Designing a nanobody against a YkgJ family protein

The target is a YkgJ family cysteine cluster protein from Desulfovibrionaceae.

Target sequence: MTSSEERDATQAFLDSLPELESGESFRFSCHPGVRCFNACCSDLTMPLTPYDVLRLRRNLGMDSETFIAEHARVGQYPDTGFPLLHLRMSDHPLKLCPFVSDEGCTVYPDRSSACRTYPLGRATREDEDGNVVEQFFVVQEEHCRGFEETKAWTSATWLQDQGLEPYYRWNDAYMSLMARQRRTGTVLGPKHATMCLLAFYQLDRFADFVRGVHLFSRLDVDEARQERILADEEERLGFALEWAELVLFGDCATLRML

Starting nanobody, numbered sequentially along the chain: QVQLQESGGGLVQAGGSLRLSCAASGRTSLIDEMGWYRQAPGKERELVATIRFSGTKYYADSVRGRFTIARDNAKNTVYLQMNSLNPEDTAVYYCNAAFQFIGMWELLDYWGQGTQVTVSS

Here is the predicted structure of the unmutated complex.
Amino acid sequence: MTSSEERDATQAFLDSLPELESGESFRFSCHPGVRCFNACCSDLTMPLTPYDVLRLRRNLGMDSETFIAEHARVGQYPDTGFPLLHLRMSDHPLKLCPFVSDEGCTVYPDRSSACRTYPLGRATREDEDGNVVEQFFVVQEEHCRGFEETKAWTSATWLQDQGLEPYYRWNDAYMSLMARQRRTGTVLGPKHATMCLLAFYQLDRFADFVRGVHLFSRLDVDEARQERILADEEERLGFALEWAELVLFGDCATLRML
Amino acid sequence: QVQLQESGGGLVQAGGSLRLSCAASGRTSLIDEMGWYRQAPGKERELVATIRFSGTKYYADSVRGRFTIARDNAKNTVYLQMNSLNPEDTAVYYCNAAFQFIGMWELLDYWGQGTQVTVSS
Repeated sequence: MTSSEERDATQAFLDSLPELESGESFRFSCHPGVRCFNACCSDLTMPLTPYDVLRLRRNLGMDSETFIAEHARVGQYPDTGFPLLHLRMSDHPLKLCPFVSDEGCTVYPDRSSACRTYPLGRATREDEDGNVVEQFFVVQEEHCRGFEETKAWTSATWLQDQGLEPYYRWNDAYMSLMARQRRTGTVLGPKHATMCLLAFYQLDRFADFVRGVHLFSRLDVDEARQERILADEEERLGFALEWAELVLFGDCATLRML
Repeated sequence: QVQLQESGGGLVQAGGSLRLSCAASGRTSLIDEMGWYRQAPGKERELVATIRFSGTKYYADSVRGRFTIARDNAKNTVYLQMNSLNPEDTAVYYCNAAFQFIGMWELLDYWGQGTQVTVSS
């Protein structure tokens, strides 16, 4: 966790953000013709979710070990001990994002959920039935000129345009698992923290682990699904979340021990 | 901005009961989890109980069976019924309310000022 002062400053900033109601519009566009184009691609504190890393690794053609070594700072959420990865900025004096170029973001189709969501912020909760309820906020960075553009959006049309559905779906699943840990009032020990880093952020190595310890011999997973998990990192992420839930809490609604 | 107002603390004899309340005001529409933490002199702050908007509850082992948490979503208020109190329950009790954020922002939470609970032997 950041220092108490950093947390307080972040909280005050987030409290100041205007809420965006469902159906309410905002104006925004960011393209090479905007004066501040690329100006926000420096000195970022940008978290990377498991799905963010999956997409970036696919785009870059990188294994997880190389991606983490070159592009990530690895930490933990202080309240839970779950892995918290941030994008590593370059050594450039301006601390440029490693993916910025004169033509824009070099990984644009697979940029992180944080970059896709901007200029919106998103908060979630459960309703009384356990369904996800979300609230959007408008985040106007001081130097951003994208709000001077005329194209109008609602939260719904922005999410569709930015392809955010799969990012939010996977990110909500990850956050739900972490919330379950938070409710225990305990922080993951080193063994479980290492397991979560492997399972969520190192899906290539997780496949090797699954094979090496014959994990499927202990689990009620049919052969067709086993093949999909070993072949496809999105299927494997879904399994990783189920497996971690089973290991951490002793039960998972969708995955059982044999 | 969210503000939390605790009430209900005080002095009680061992074996007695107290009921704590915490009302949230301000930007409360997306508070997901509310709960109680406590800090005894010379100890770290520890979780006591939490409750989600859905009604899902958690209790620390040291209070399970003696304390009951409840939440009135319409009033944005959480309650802690504390029964069978013993001197080890003496602490400042803090209300907490939390959101979840995704992206560049950390989890946002708010704390009350705390209310003293003192259990005499």

All structures and outcomes here are computed predictions, and none has been measured.

Trial 1. The starting nanobody cannot be placed reliably on the target, so its Leu108 has no known partners. What does the aromatic replacement L108F in CDR3 do?

Prediction: Computed binding is essentially unchanged, and the starting design stays. The placement remains too uncertain to interpret.

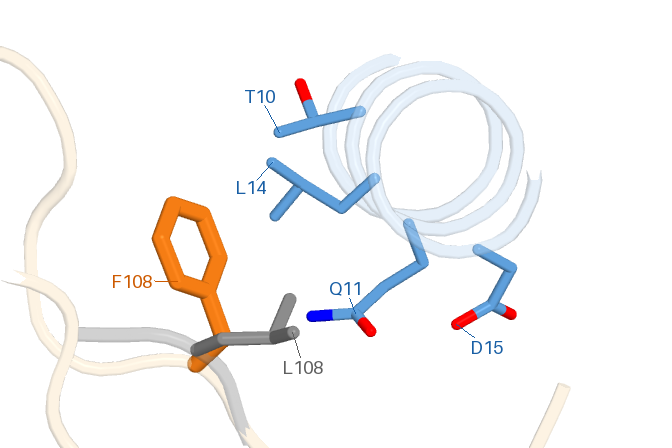
L108F near target Gln11 and Leu14, with the old side chain gray, the new one orange and target residues blue. Dashes in these pictures mark polar contacts in a single prediction; some don't hold up in repeat predictions, and the text doesn't count them.

Trial 2. With contacts still undefined, what about adding positive charge to CDR3 through L108R/Y110R?

Prediction: The calculation shows no real preference and still finds no dependable placement. Neither arginine is kept.

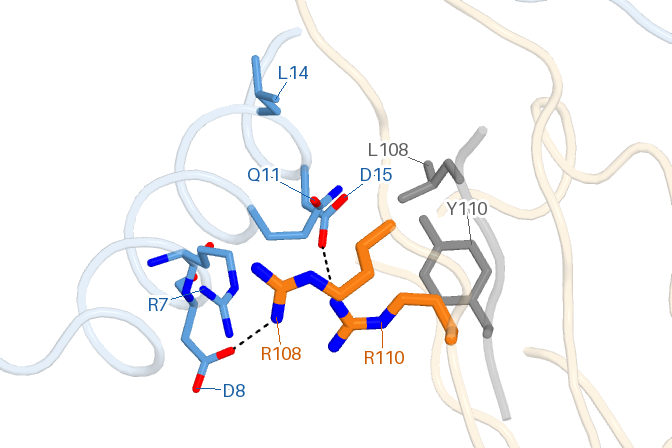
L108R/Y110R near target Asp8, Gln11 and Asp15.

Trial 3. Y58W/L107I enlarges a CDR2 ring and reshapes a CDR3 side chain, neither with established partners. Does this matter?

Prediction: Modelled binding stays about level, and the pair is dropped. How the proteins meet is still unresolved.

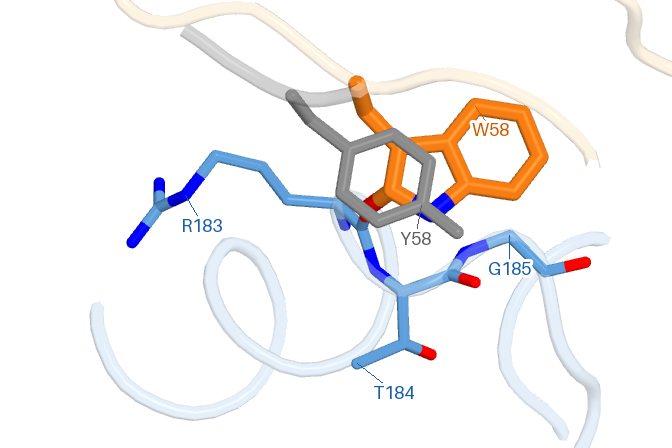
Y58W near target Arg183, Thr184 and Gly185.

Trial 4. E33D/R52T shortens a CDR1 acid and removes a CDR2 positive charge, again from an uncertain placement. What follows?

Prediction: Computed binding is greatly improved, making this the best design so far. The nanobody now has a defined position, with its Asp33 forming a salt bridge to target Arg183 and its Thr52 resting against the same arginine. Binder Arg52 may have repelled or crowded that residue, though the two replacements are not tested separately.

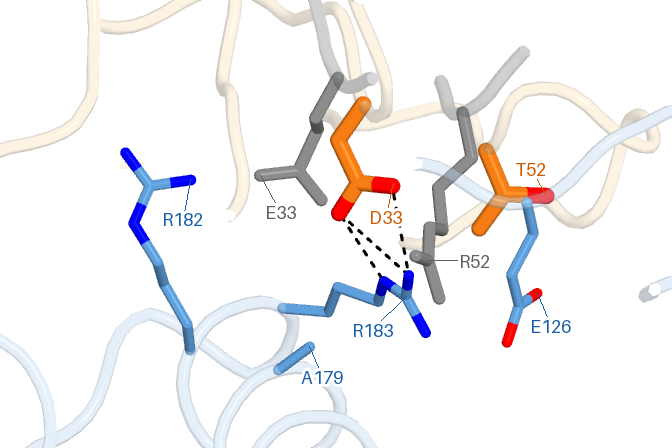
E33D/R52T beside target Glu126, Arg182 and Arg183.

Trial 5. Binder Tyr58 lies against target Arg183, while Ile102 in CDR3 touches target Asn171 and Met175 and pairs backbones with Arg122. How does Y58P/I102L fare?

Prediction: The pair is disfavored and discarded. Pro58 still meets Arg183, and Leu102 keeps its predecessor's contacts except Asn171. Binder Phe53 also leaves target Glu126, so proline may distort CDR2, although leucine could share the blame.

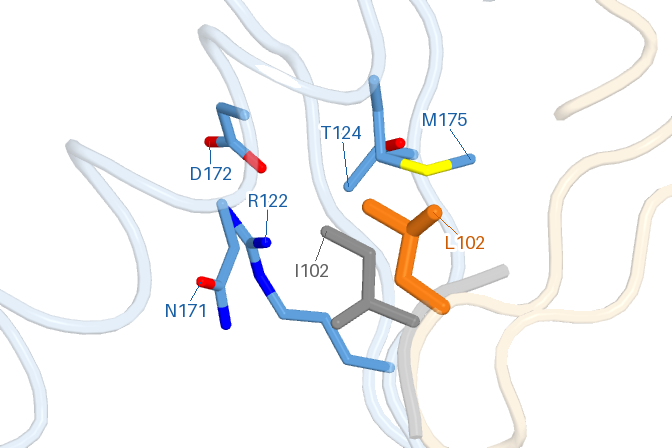
I102L among target Arg122, Asn171 and Met175.

Trial 6. Binder Asp33 and CDR3 Asp109 form salt bridges with target Arg183 and Arg182 respectively, and binder Ile102 touches target Asn171 and Met175. What comes of D33Q/I102Q/D109R?

Prediction: Modelled binding is sharply reduced, and the set is dropped. Both salt bridges vanish, while Gln102 retains the backbone bond to target Arg122. Losing two acids and adding a positive charge near the target's arginines is the likely cost.

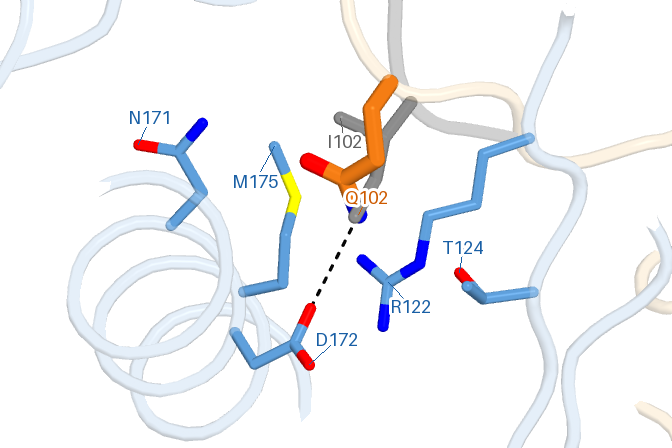
I102Q among target Arg122, Thr124 and Asp172.

Trial 7. In CDR1, Leu30 nestles against target Ala123, Gln135 and Phe137, and Asp32 against target Arg125. Binder Ile102 still contacts target Met175. What does L30D/D32M/I102L do?

Prediction: The calculation strongly disfavors it, so it is not kept. No reliable placement survives to explain why. Plausibly, aspartate suits a largely nonpolar patch poorly, and methionine removes a useful charge near Arg125.

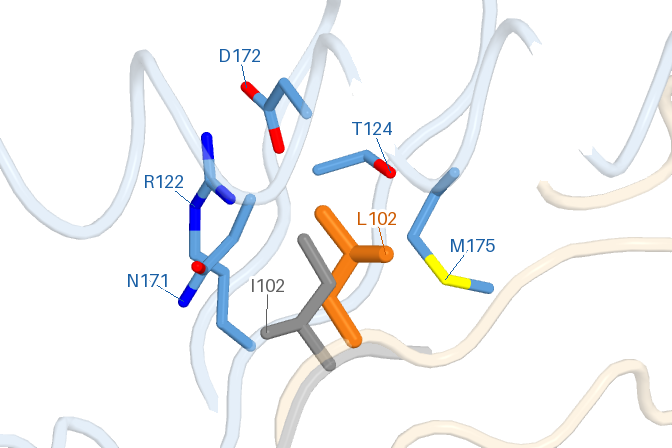
I102L near target Arg122, Thr124 and Met175.

Trial 8. Binder Leu30 sits by target Phe137, and binder Ile102 by target Asn171 and Met175. How does L30I/I102Q compare?

Prediction: It is favored and becomes the best design so far. Ile30 keeps leucine's partners, while Gln102 adds hydrogen bonds to target Thr124 and Asp172. These bonds may explain the gain, though neither replacement is isolated. The result also suggests that trial 6 suffered mainly from its other two replacements.

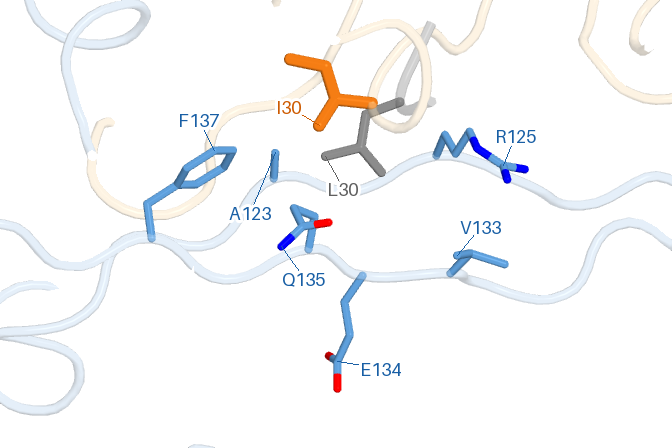
L30I beside target Ala123, Gln135 and Phe137.

Trial 9. In CDR2, Phe53 covers the target from Arg125 to Glu128, Ser54 touches target Glu128, and Tyr58 leans on target Arg183. What is the effect of F53H/S54K/Y58E?

Prediction: Expected binding is reduced, and the set is discarded. His53 hydrogen-bonds to Arg125 but leaves the rest of that stretch, Lys54 touches Glu128, and Glu58 only grazes Arg183. The new charges look complementary but form no salt bridges, so they probably cannot repay the lost aromatic contact.

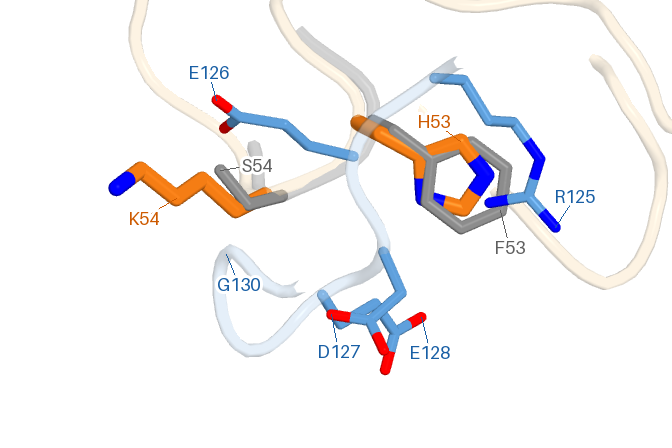
F53H/S54K along target Arg125 to Glu128.

Trial 10. Binder Asp32 contacts target Arg125 and Glu126, binder Gln102 bonds to target Thr124 and Asp172, and CDR3 Trp105 touches target Pro47, Thr49, Ser113 and Asn171. What happens with D32Y/Q102Y/W105Y?

Prediction: The tyrosines are disfavored and left behind. Tyr32 loses the bond to the Glu126 backbone, Tyr102 loses Thr124, and Tyr105 leaves Pro47 while gaining a bond to Asn171. Binder Leu107 and Asp109 lose contacts too, suggesting a less comfortable fit for CDR3.

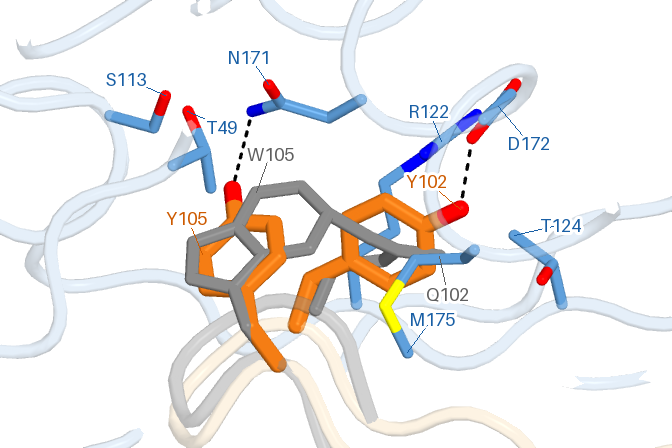
Q102Y/W105Y among target Thr49, Arg122, Asn171 and Asp172.

Trial 11. Gly103 in CDR3 only brushes target Ala114 and Arg122. What does giving it a side chain with G103T do?

Prediction: Computed binding is improved, and this becomes the best design so far. Thr103 lies against target Gly121 and hydrogen-bonds to the Arg122 backbone through both its own backbone and its hydroxyl. Binder Asp32 also gains a salt bridge to target Arg183. Threonine probably steadies the loop and extends its pairing with the target strand.

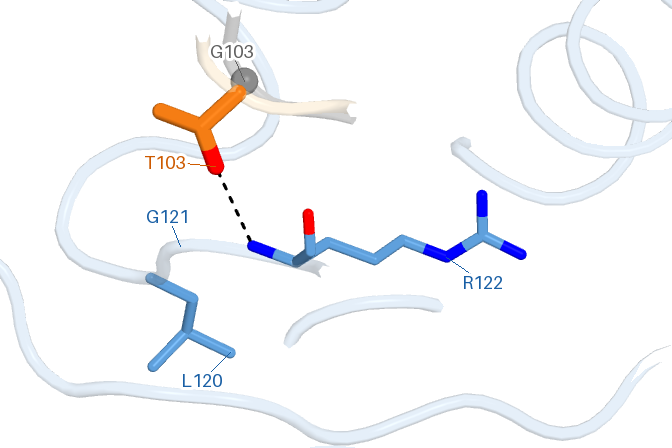
G103T beside target Leu120, Gly121 and Arg122.

Trial 12. Binder Phe53 spans target Arg125 and the acidic Glu126, Asp127 and Glu128. How does F53R fare?

Prediction: Modelled binding is about unchanged, so phenylalanine stays. Arg53 touches Arg125 and Asp127, and repulsion from the first may offset attraction to the second.

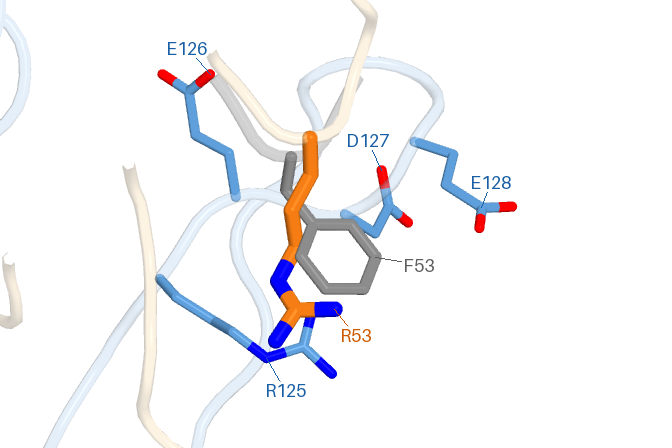
F53R along target Arg125 to Glu128.

Trial 13. Binder Leu108 rests on a target helix at Arg7, Thr10 and Gln11. What does L108Y change?

Prediction: The calculation disfavors tyrosine, and leucine is retained. Tyr108 meets target Thr10 and Leu14, while binder Asp32 and Asp33 each lose an interaction with target Arg183. The larger ring may shift the nanobody at the expense of contacts elsewhere.

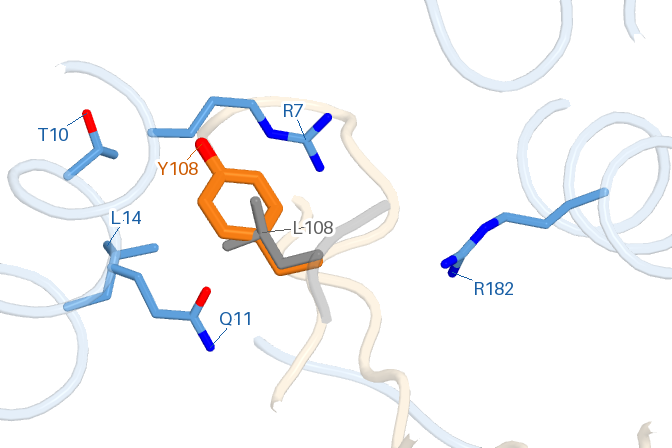
L108Y near target Arg7, Thr10 and Leu14.

Trial 14. Ile31 in CDR1 scarcely reaches target Arg125, and binder Asp109 forms a salt bridge with target Arg182. What results from I31W/D109F?

Prediction: Expected binding is reduced, and neither is kept. Both rings make only glancing contact, so the salt bridge seems to be given up for little return.

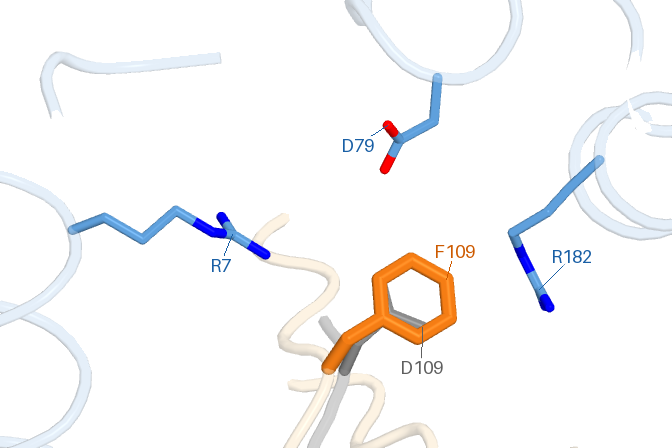
D109F near target Arg7, Asp79 and Arg182.

Trial 15. Gln100 in CDR3 bonds to target Thr124 through backbone and side chain, and touches target Met175. What about Q100R?

Prediction: It is neither favored nor disfavored, and glutamine stays. Arg100 keeps the backbone bond and gains a salt bridge to target Glu126. However, it sits near target Arg183, which loses its bridge to binder Asp32, so the effects may cancel.

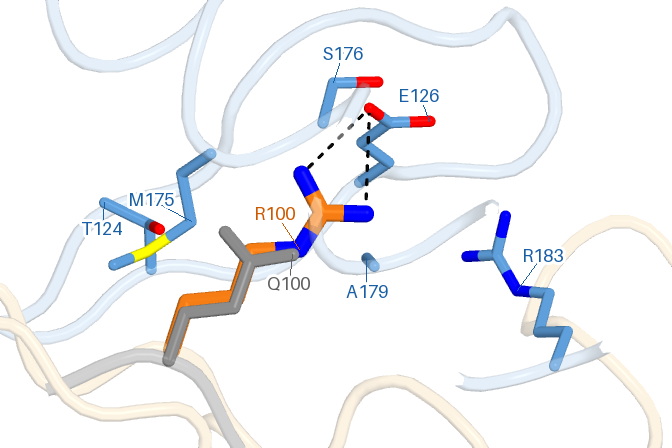
Q100R among target Thr124, Glu126 and Arg183.

Trial 16. Binder Phe53 covers target Arg125 to Glu128. In CDR3, Trp105 spreads over target residues including Pro47, Tyr77 and Tyr174, and Leu107 meets target Met175, Met178, Ala179 and Arg182. How does F53R/W105N/L107F compare?

Prediction: The combination is favored and becomes the best design so far. Arg53 lies against Arg125, Asn105 adds a side-chain hydrogen bond to Tyr77, and Phe107 keeps leucine's partners, perhaps covering that largely nonpolar helix face more fully. Since F53R alone makes little difference, the gain probably involves one or both CDR3 replacements.

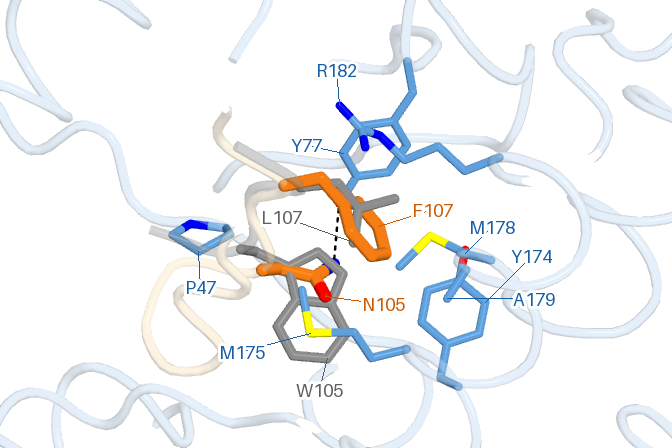
W105N/L107F beside target Pro47, Tyr77, Met175 and Met178.

Trial 17. Binder Asp109 pairs with target Arg182, and its backbone bonds to target Gln11. What does D109W do?

Prediction: Computed binding is roughly unchanged, and aspartate stays. Trp109 keeps the backbone bond, lies against target Arg7 and Arg182, and hydrogen-bonds to target Asp79. Binder Asp32 and Asp33 now form salt bridges with Arg182, which may help compensate for the missing acid.

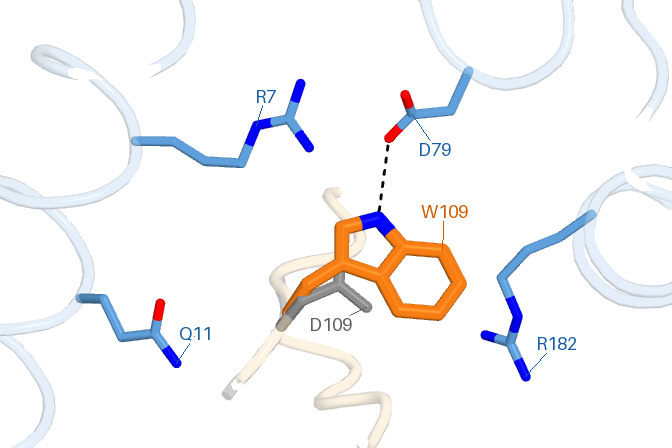
D109W among target Arg7, Gln11, Asp79 and Arg182.

The best design overall comes from trial 16. It carries L30I/E33D/R52T/F53R/I102Q/G103T/W105N/L107F and has a confidently modelled interface, with predicted binding greatly improved over the start.

Final sequence: QVQLQESGGGLVQAGGSLRLSCAASGRTSIIDDMGWYRQAPGKERELVATITRSGTKYYADSVRGRFTIARDNAKNTVYLQMNSLNPEDTAVYYCNAAFQFQTMNEFLDYWGQGTQVTVSS

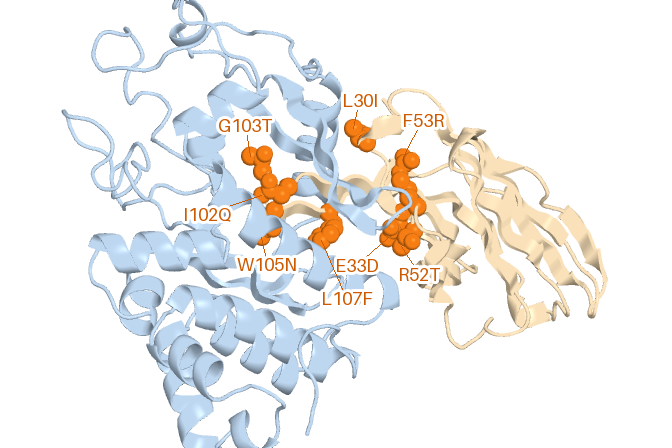
The final complex, with the target pale blue, the binder pale orange and side chains that differ from the start as orange spheres.

The predictions favor a binder whose CDR3 positions 100 to 103 pair with the target strand from Gly121 to Thr124. Threonine at 103 is the one gain shown by a single replacement, and glutamines at 100 and 102 supply further hydrogen bonds. Target Arg182 and Arg183 are well served by acids at binder positions 32, 33 and 109, with a small, neutral Thr52 and an aromatic Tyr58 nearby, although 109 also tolerates tryptophan. The favored combinations place an aliphatic side chain at binder position 30, a small hydrogen-bonding one at 105 and an aromatic one at 107, while 53 accepts phenylalanine or arginine.

The calculation disfavors tyrosine in place of binder Leu108. On evidence from grouped replacements, it also argues against removing the binder's acids without compensation, putting a negative charge at 30, or exchanging Tyr58 for proline or glutamate.